# Designing a minibinder against segregation and condensation protein B

The target was segregation and condensation protein B from Chloroflexota.

Target sequence: MSDLALPLHAQIEALLFVAPEPVSVRQLSQALAQPQREVEQALQELAEELRARGLRLQHHRGRWQLTTAPELAPLVERFLGLEATSRLSRAALETLAIIAYRQPISRPQVDALRGVNSDGVIRSLLSKGLIEEVGRAEGPGRPILYGTTAAFLQAFGLASLDELPPLELPEGNGTEPDALLKE

Starting binder: DRREAFRERFADVLSPEARRLLDEIFGDSDTVPISALAVVGAELRRANREPSYLLLQFLPDATLEELERARRR

Predicted starting complex, target first:
């Protein structure tokens, strides 16, 4: 198919459909022989074109993919027979919320916020693909840091992390952490 | 309770199906369907309400208070 036959956002849609993994703007730019800014504009056009359809455009950590509309999640679950395996415990939900708002965050930091050991629920969230290792903290032990995934975005009907509060939340009582809170 | 406040705040922007799914999300069951979270989140987003309000309902009270205090600064 030629560029004259279909607009750039339709060509991007086709590439996202066949791609085995989420793709970067750079990969699309190289494949389409188009500047990155043009690809970014076309991604926004594709997102708009998909609003009333069964697929959506998702962006996570610089990579783009097609996913099903989150509004249809129960339908998709039933169709695929996944209803029994697609559930979260209350403890897992609590831990997931903490990670979402405080990422990047370590298990000891999660434990401190929950007041209990979170090893089992973190393993469950990792197994379900809702969180991932995103780095290591500085300091003794260099603990693993966790963050949310593209699957987390899908699970809460989000198109990107930009739809959550900033990854770096302001501390109370001014611009400095803890030091500005009256205890 | 935060759950009842959430229902009152968003009931008029959620579909009848999403309102029923809130019963599963906030009910007595030990687990919550991921698909129920997705439906409610997507409907909040479509109504120009923040889906993050749903996620906030799962934070421990002390953590939520810390975040609210920091945000008011």
């Amino acid at each position: 198919m030629s560029d004259l036959a279909l607009p750039l956002h339709a060509q991007i849609e086709a590439l996202l459909f066949v791609a085995p993994e989420p793709v970067s703007v750079r990969q699309l730019s190289q494949a389409l022989a188009q500047p990155q800014r043009e690809v970014e504009q076309a991604l926004q056009e594709l997102a708009e074109e998909l609003r009333a359809r069964g697929l959506r455009l998702q962006h996570h950590r610089g990579r783009w993919q097609l996913t099903t509309a989150p509004e249809l999640a129960p339908l998709v679950e039933r169709f695929l027979g996944l209803e029994a395996t697609s559930r979260l415990s209350r403890a897992a939900l609590e831990t997931l919320a903490i990670i979402a708002y405080r990422q990047p965050i370590s298990r000891p930091q999660v434990d401190a916020l929950r007041g209990v050991n979170s090893d089992g629920v973190i393993r469950s969230l990792l197994s379900k693909g809702l969180i991932e290792e995103v780095g290591r903290a500085e300091g003794p032990g260099r603990p693993i840091l966790y963050g949310t995934t593209a699957a987390f975005l899908q699970a809460f009907g989000l198109a990107s992390l930009d739809e959550l509060p900033p990854l770096e939340l302001p501390e109370g009582n001014g611009t400095e952490p803890d030091a500005l809170l009256k205890e | 309770d935060r759950r009842e406040a959430f229902r009152e705040r968003f009931a008029d922007v959620l579909s009848p199906e999403a309102r029923r799914l809130l019963d599963e999300i906030f009910g007595d069951s030990d687990t919550v369907p991921i698909s129920a979270l997705a439906v409610v989140g997507a409907e909040l987003r479509r109504a120009n309400r923040e889906p993050s309000y749903l996620l906030l309902q799962f934070l421990p009270d002390a953590t939520l208070e810390e975040l609210e205090r920091a945000r008011r600064r």

All structures and binding changes here were predicted by computation, and none was confirmed by measurement.

## 1. Arg45→Lys and Phe58→Tyr

Consider Arg45→Lys with Phe58→Tyr, which worsened predicted binding. Lys45 kept the salt bridge to the target's Glu163 but lost arginine's packing against it. Tyr58, in the binder's fourth helix, still rested on target Leu93, though its hydroxyl may have suited that greasy neighbor poorly. The starting design remained the baseline.

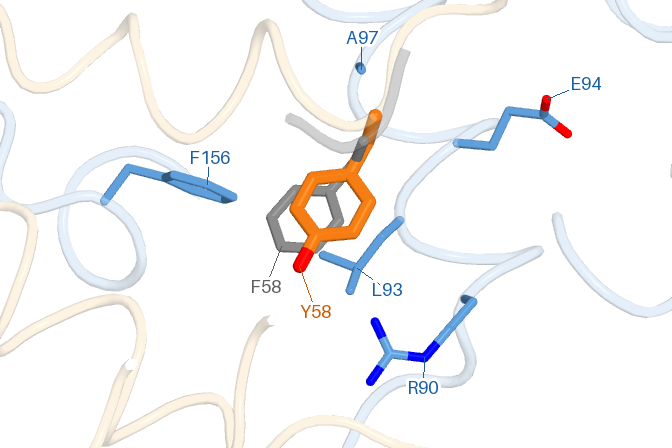
Phe58→Tyr near target Leu93 and Phe156, with the old side chain gray, the new one orange and target residues blue. These views use one predicted model apiece and draw its polar contacts as dashes; only those that persist from model to model count as bonds in the text.

## 2. Arg3→Trp and Ser35→Met

With Arg3→Trp and Ser35→Met, the binder's predicted affinity fell sharply, and no reliable complex emerged. Ser35, in the third helix, had nestled against target Ala73 and Pro74 and hydrogen-bonded to Glu77. Methionine is longer and has no hydroxyl, which may have outweighed any relief from moving Arg3's positive charge away from target Arg90.

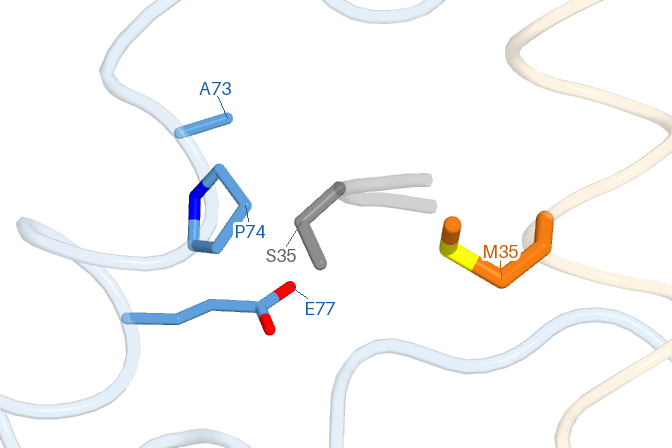
Ser35→Met laid onto the earlier pose, near target Ala73, Pro74 and Glu77.

## 3. Gly27→Tyr and Phe58→Ile

Here Gly27→Tyr and Phe58→Ile were examined. Modelled binding was greatly diminished. The loop residue Gly27 had made a backbone hydrogen bond to target Arg90, which Tyr27 only grazed. Glycine allows turns that other residues resist, so the loop may have depended on it. Ile58 still packed against target Leu93.

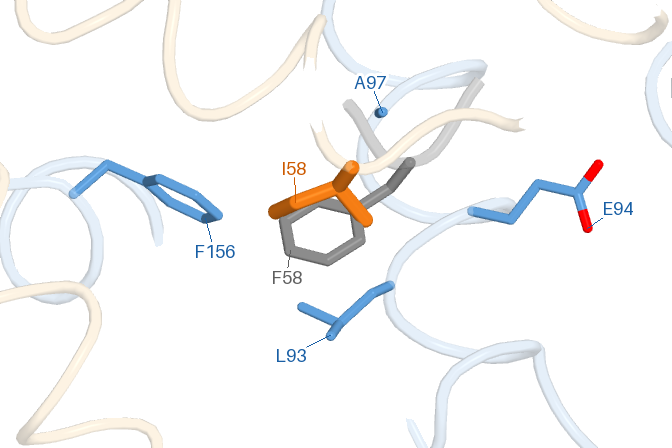
Phe58→Ile near target Leu93, Glu94, Ala97 and Phe156.

## 4. Leu54→Phe, Glu68→Arg and Ala70→Val

Leu54→Phe, Glu68→Arg and Ala70→Val together made a tighter binder in the prediction. Leu54, in the fourth helix, had scarcely reached target Phe156, whereas Phe54 packed against it, as aromatic rings readily do. In the fifth helix, Arg68 and Val70 only brushed the target, both near its Arg102. The binder's Leu37 also gained packing on target Leu93. Better hydrophobic contact was a plausible cause, though no change was tested alone. All three entered the baseline.

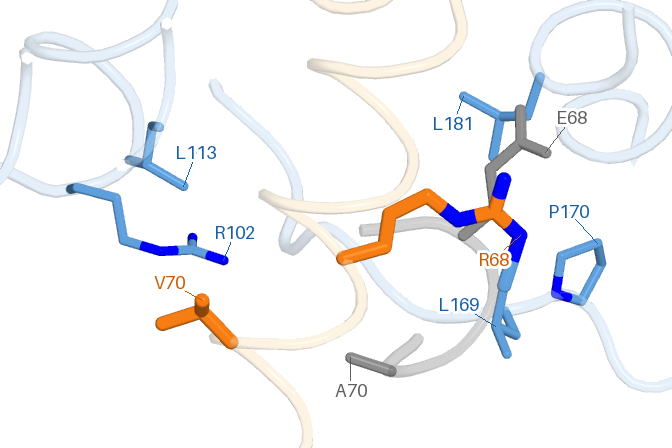
Ala70→Val and Glu68→Arg near target Arg102, Leu113 and Leu181, with the old binder laid onto the new pose.

## 5. Val32→Thr and Asp61→Asn

Next came Val32→Thr with Asp61→Asn, which weakened computed binding. Thr32, in the binder's strand, kept the backbone hydrogen bond to target Leu88 but lost valine's contact with Leu93. The binder's Ile25 also lost its hydrogen bond to target Arg90. Asn61 removed a negative charge beside target Glu183, but any benefit was too small to keep the pair.

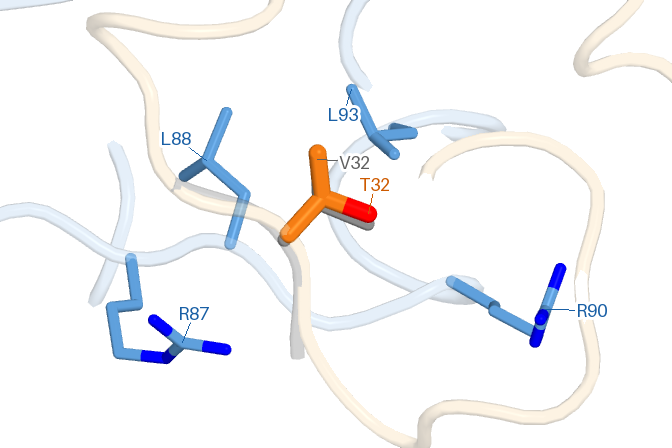
Val32→Thr near target Leu88, Arg90 and Leu93.

## 6. Gly27→Asn, Arg45→Lys and Leu55→Phe

When the binder carried Gly27→Asn, Arg45→Lys and Leu55→Phe, its expected affinity dropped steeply. Asn27 lost the hydrogen bond to target Arg90, while Lys45 held on to Glu163. Leu55, in the fourth helix, had sat among target Ala97, Tyr101, Phe152 and Phe156. Phe55 additionally reached Ala100 and Leu164, but the binder's Phe54 came off Phe156, suggesting that the larger ring displaced its neighbor.

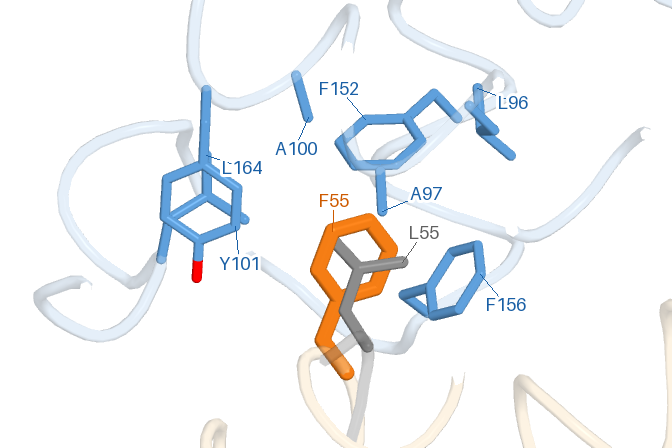
Leu55→Phe among target Ala97, Ala100, Tyr101, Phe152, Phe156 and Leu164.

## 7. Leu55→Tyr and Glu66→Leu

This step examined Leu55→Tyr and Glu66→Leu. Predicted binding was much reduced. Tyr55 left target Ala97, Tyr101 and Phe152, hydrogen-bonding to the backbone of Phe156 and leaning on Leu158 and Leu164 instead. The pocket seemed better matched to leucine than to a large ring. Leu66 touched target Leu113 as glutamate had.

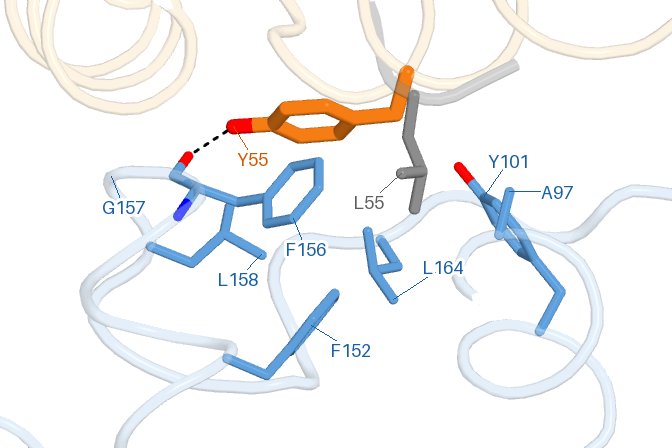
Leu55→Tyr near target Tyr101, Phe156, Leu158 and Leu164.

## 8. Ser52→Glu, Asp61→Gly and Leu67→Ile

Ser52→Glu, Asp61→Gly and Leu67→Ile gave a looser binder than the baseline in the model. Glu52 gained a backbone hydrogen bond to target Tyr101, but Gly61 lost touch with Glu183. Ile67 kept target Leu167 while giving up leucine's packing and backbone hydrogen bond with Arg102. Glycine and isoleucine both favor helices less than leucine does, so the fifth helix may have suffered.

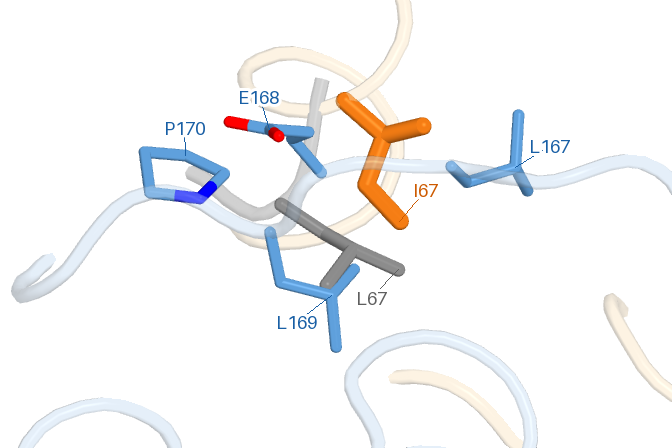
Leu67→Ile near target Leu167 and Leu169, with the old binder laid onto the new pose.

## 9. Ile34→Val, Ser35→Phe and Arg46→Lys

Take Ile34→Val, Ser35→Phe and Arg46→Lys, which badly hurt predicted binding and left no dependable pose. All lay in the third helix. Ile34 had packed against target Ser86, Arg87, Leu88 and Ala155, a space valine would fill less fully. Phe35, like methionine earlier, put bulk where serine had bonded to target Glu77. Lys46 retained the charge that had paired with target Glu71.

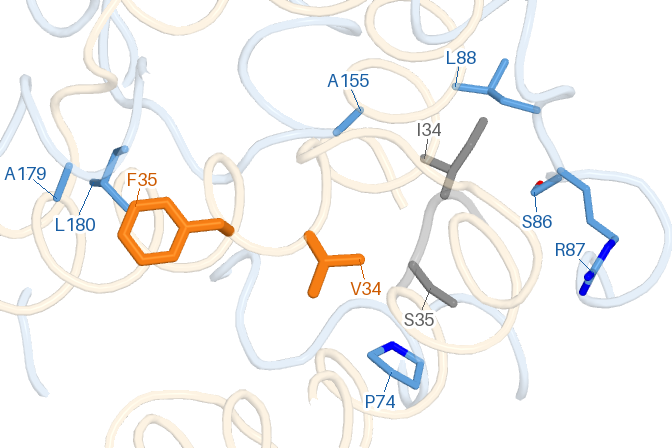
Ile34→Val and Ser35→Phe laid onto the earlier pose, near target Pro74, Arg87, Leu88 and Ala155.

## 10. Val32→Ala and Arg46→Asn

With Val32→Ala and Arg46→Asn, computed affinity rose. Ala32 kept the backbone bond to target Leu88 and lost the Leu93 contact, so that loss alone probably did not explain step 5. Asn46 traded a salt bridge with target Glu71 for a hydrogen bond, and removed a positive charge near target Arg56. Relief of that repulsion may have helped, though the changes were not separated. Both joined the baseline.

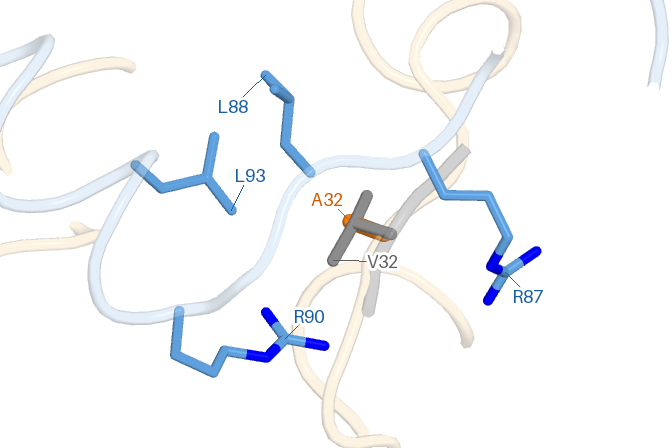
Val32→Ala near target Leu88, Arg90 and Leu93.

## 11. Ala38→Val, Gly41→Arg and Leu56→Gln

Here Ala38→Val, Gly41→Arg and Leu56→Gln were tested. Modelled binding deteriorated severely, with no trustworthy complex. In the third helix, Ala38 had lain against target Ala155 and Gly41 had skimmed Phe156 and Gly157, so larger side chains may not have fitted. Gln56 put a polar group where leucine had packed on target Tyr101 and Leu167.

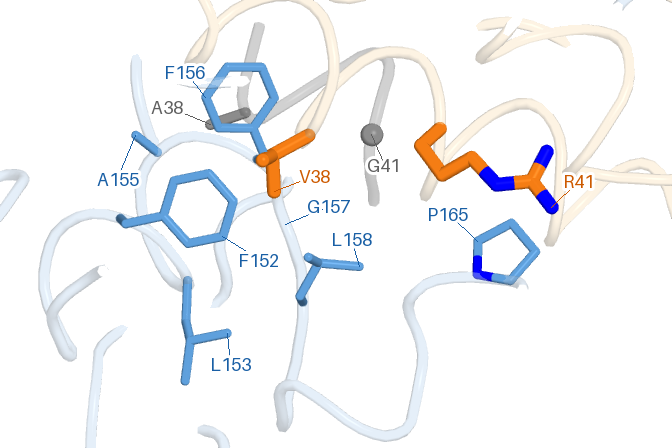
Ala38→Val and Gly41→Arg laid onto the earlier pose, near target Ala155, Phe156 and Gly157.

## 12. Ala32→Ile, Gly41→Val and Ser52→Val

Ala32→Ile, Gly41→Val and Ser52→Val made the binder much looser by prediction. Each added packing on the target: Ile32 on Arg90, Val41 on Phe156 and Gly157, and Val52 on Tyr101 and Pro165. However, the binder's Asp30 lost its backbone bond to target Arg90, and its Ile34 came off Arg87. The added bulk may have unseated the strand and its flanking residues.

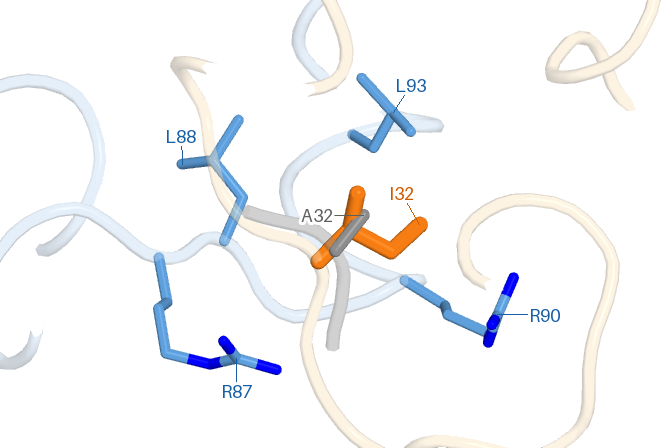
Ala32→Ile near target Arg87, Leu88 and Arg90.

## 13. Arg9→Tyr, Leu59→His and Leu67→Tyr

Consider Arg9→Tyr, Leu59→His and Leu67→Tyr, which greatly worsened predicted binding and yielded no convincing pose. The loop residue Leu59 had covered target Glu94, Ala97 and Ile98, a partly greasy patch that polar histidine probably suited less. Tyrosines replaced flexible side chains that had rested on target Leu180 (Arg9) and on Arg102 and Leu167 (Leu67).

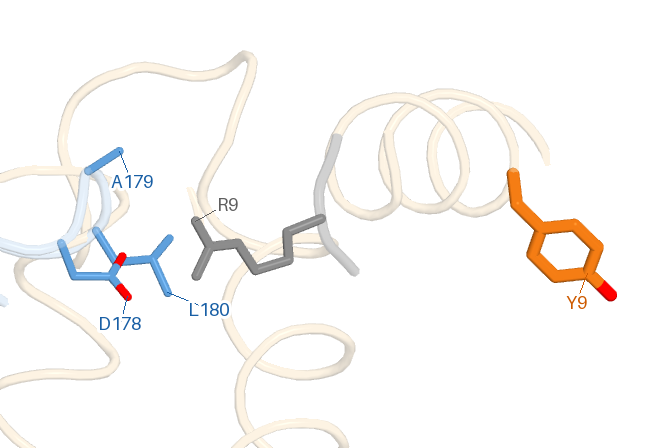
Arg9→Tyr laid onto the earlier pose, near target Asp178, Ala179 and Leu180.

## 14. Ile25→Gln, Ala32→Glu and Gln57→Tyr

Given Ile25→Gln, Ala32→Glu and Gln57→Tyr, expected affinity plunged, and the complex could not be placed reliably. Ile25's backbone had bonded to target Arg90, and Gln57 to the backbone of target Leu180. Glu32 brought a charge beside target Leu88, where burial could be costly. Any of these might have been responsible.

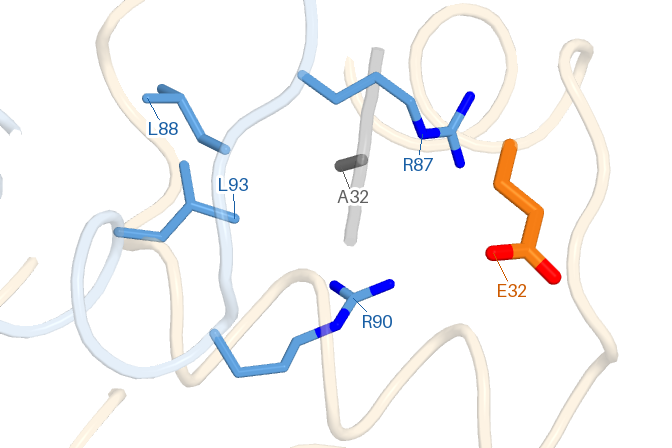
Ala32→Glu laid onto the earlier pose, near target Leu88, Arg90 and Leu93.

## 15. Arg2→Tyr and Gly41→Ser

Arg2→Tyr and Gly41→Ser were examined together. Computed binding was strongly diminished. Arg2 had lain along the target's tail from Leu180 to Glu183, while Tyr2 made no lasting contact. Ser41 pressed on target Phe156, and the binder's Phe54 and Leu55 lost their packing on target Phe156 and Tyr101, respectively. Even serine may have been too large here.

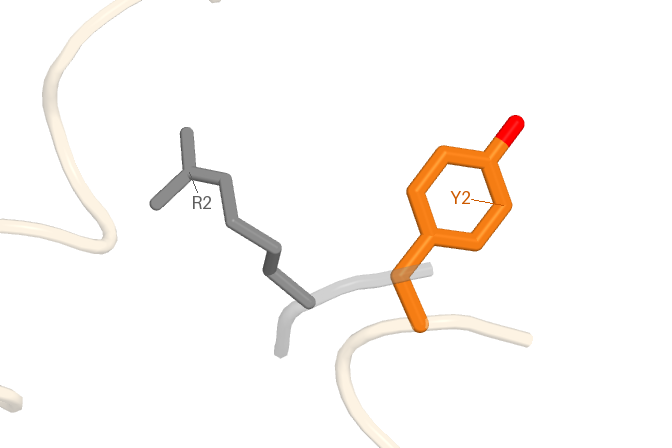
Arg2→Tyr with the old binder laid onto the new pose and no target residue close enough to draw.

## 16. Phe10→Leu and Pro33→Leu

Phe10→Leu and Pro33→Leu produced a far looser predicted binder, without a credible pose. Phe10, in the first helix, had touched target Leu180, and Pro33 had packed on target Arg87. Proline's rigidity may have set the junction between the strand and third helix. The baseline stayed unchanged.

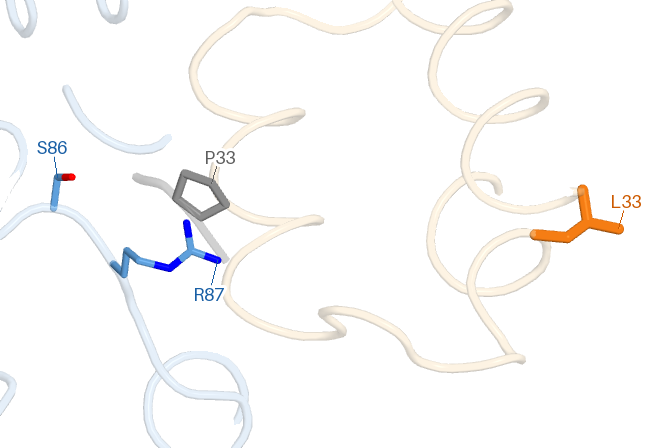
Pro33→Leu laid onto the earlier pose, near target Ser86 and Arg87.

## What this target wants from a binder

The best design came from step 10 and carried Val32→Ala, Arg46→Asn, Leu54→Phe, Glu68→Arg and Ala70→Val. Its predicted binding was far better than the starting design's, with a confidently modelled interface.

Final binder: DRREAFRERFADVLSPEARRLLDEIFGDSDTAPISALAVVGAELRNANREPSYFLLQFLPDATLEELRRVRRR

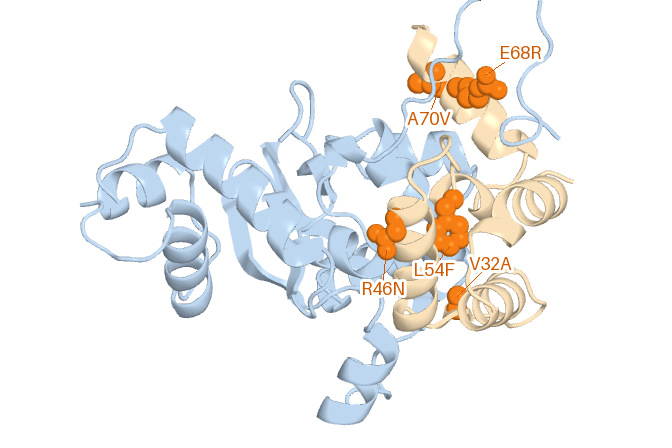
The final complex, with the target pale blue, the binder pale orange and side chains that differ from the start as orange spheres.

Since changes always came in groups, lessons about single positions are inferences. The predictions favor a binder loop and strand whose backbone bonds to the target's Ser86 to Arg90 stretch, with Gly27, a small Ala32, Pro33 and Ile34. They also favor hydrophobic side chains at binder positions 37, 54, 55, 58 and 59, covering target Leu93, Ala97, Ile98, Tyr101, Phe152 and Phe156. Phenylalanine suited 54 and 58, and leucine the others.

Along the third helix, the predictions favor small residues at Ser35, Ala38 and Gly41, with Arg45 facing target Glu163 and a neutral Asn46 facing target Glu71. They argue against bulk at binder positions 35, 38 and 41, aromatic rings at 55, and polar replacements for Leu56 or Leu59. New contacts tended not to pay when established backbone bonds or hydrophobic packing were lost.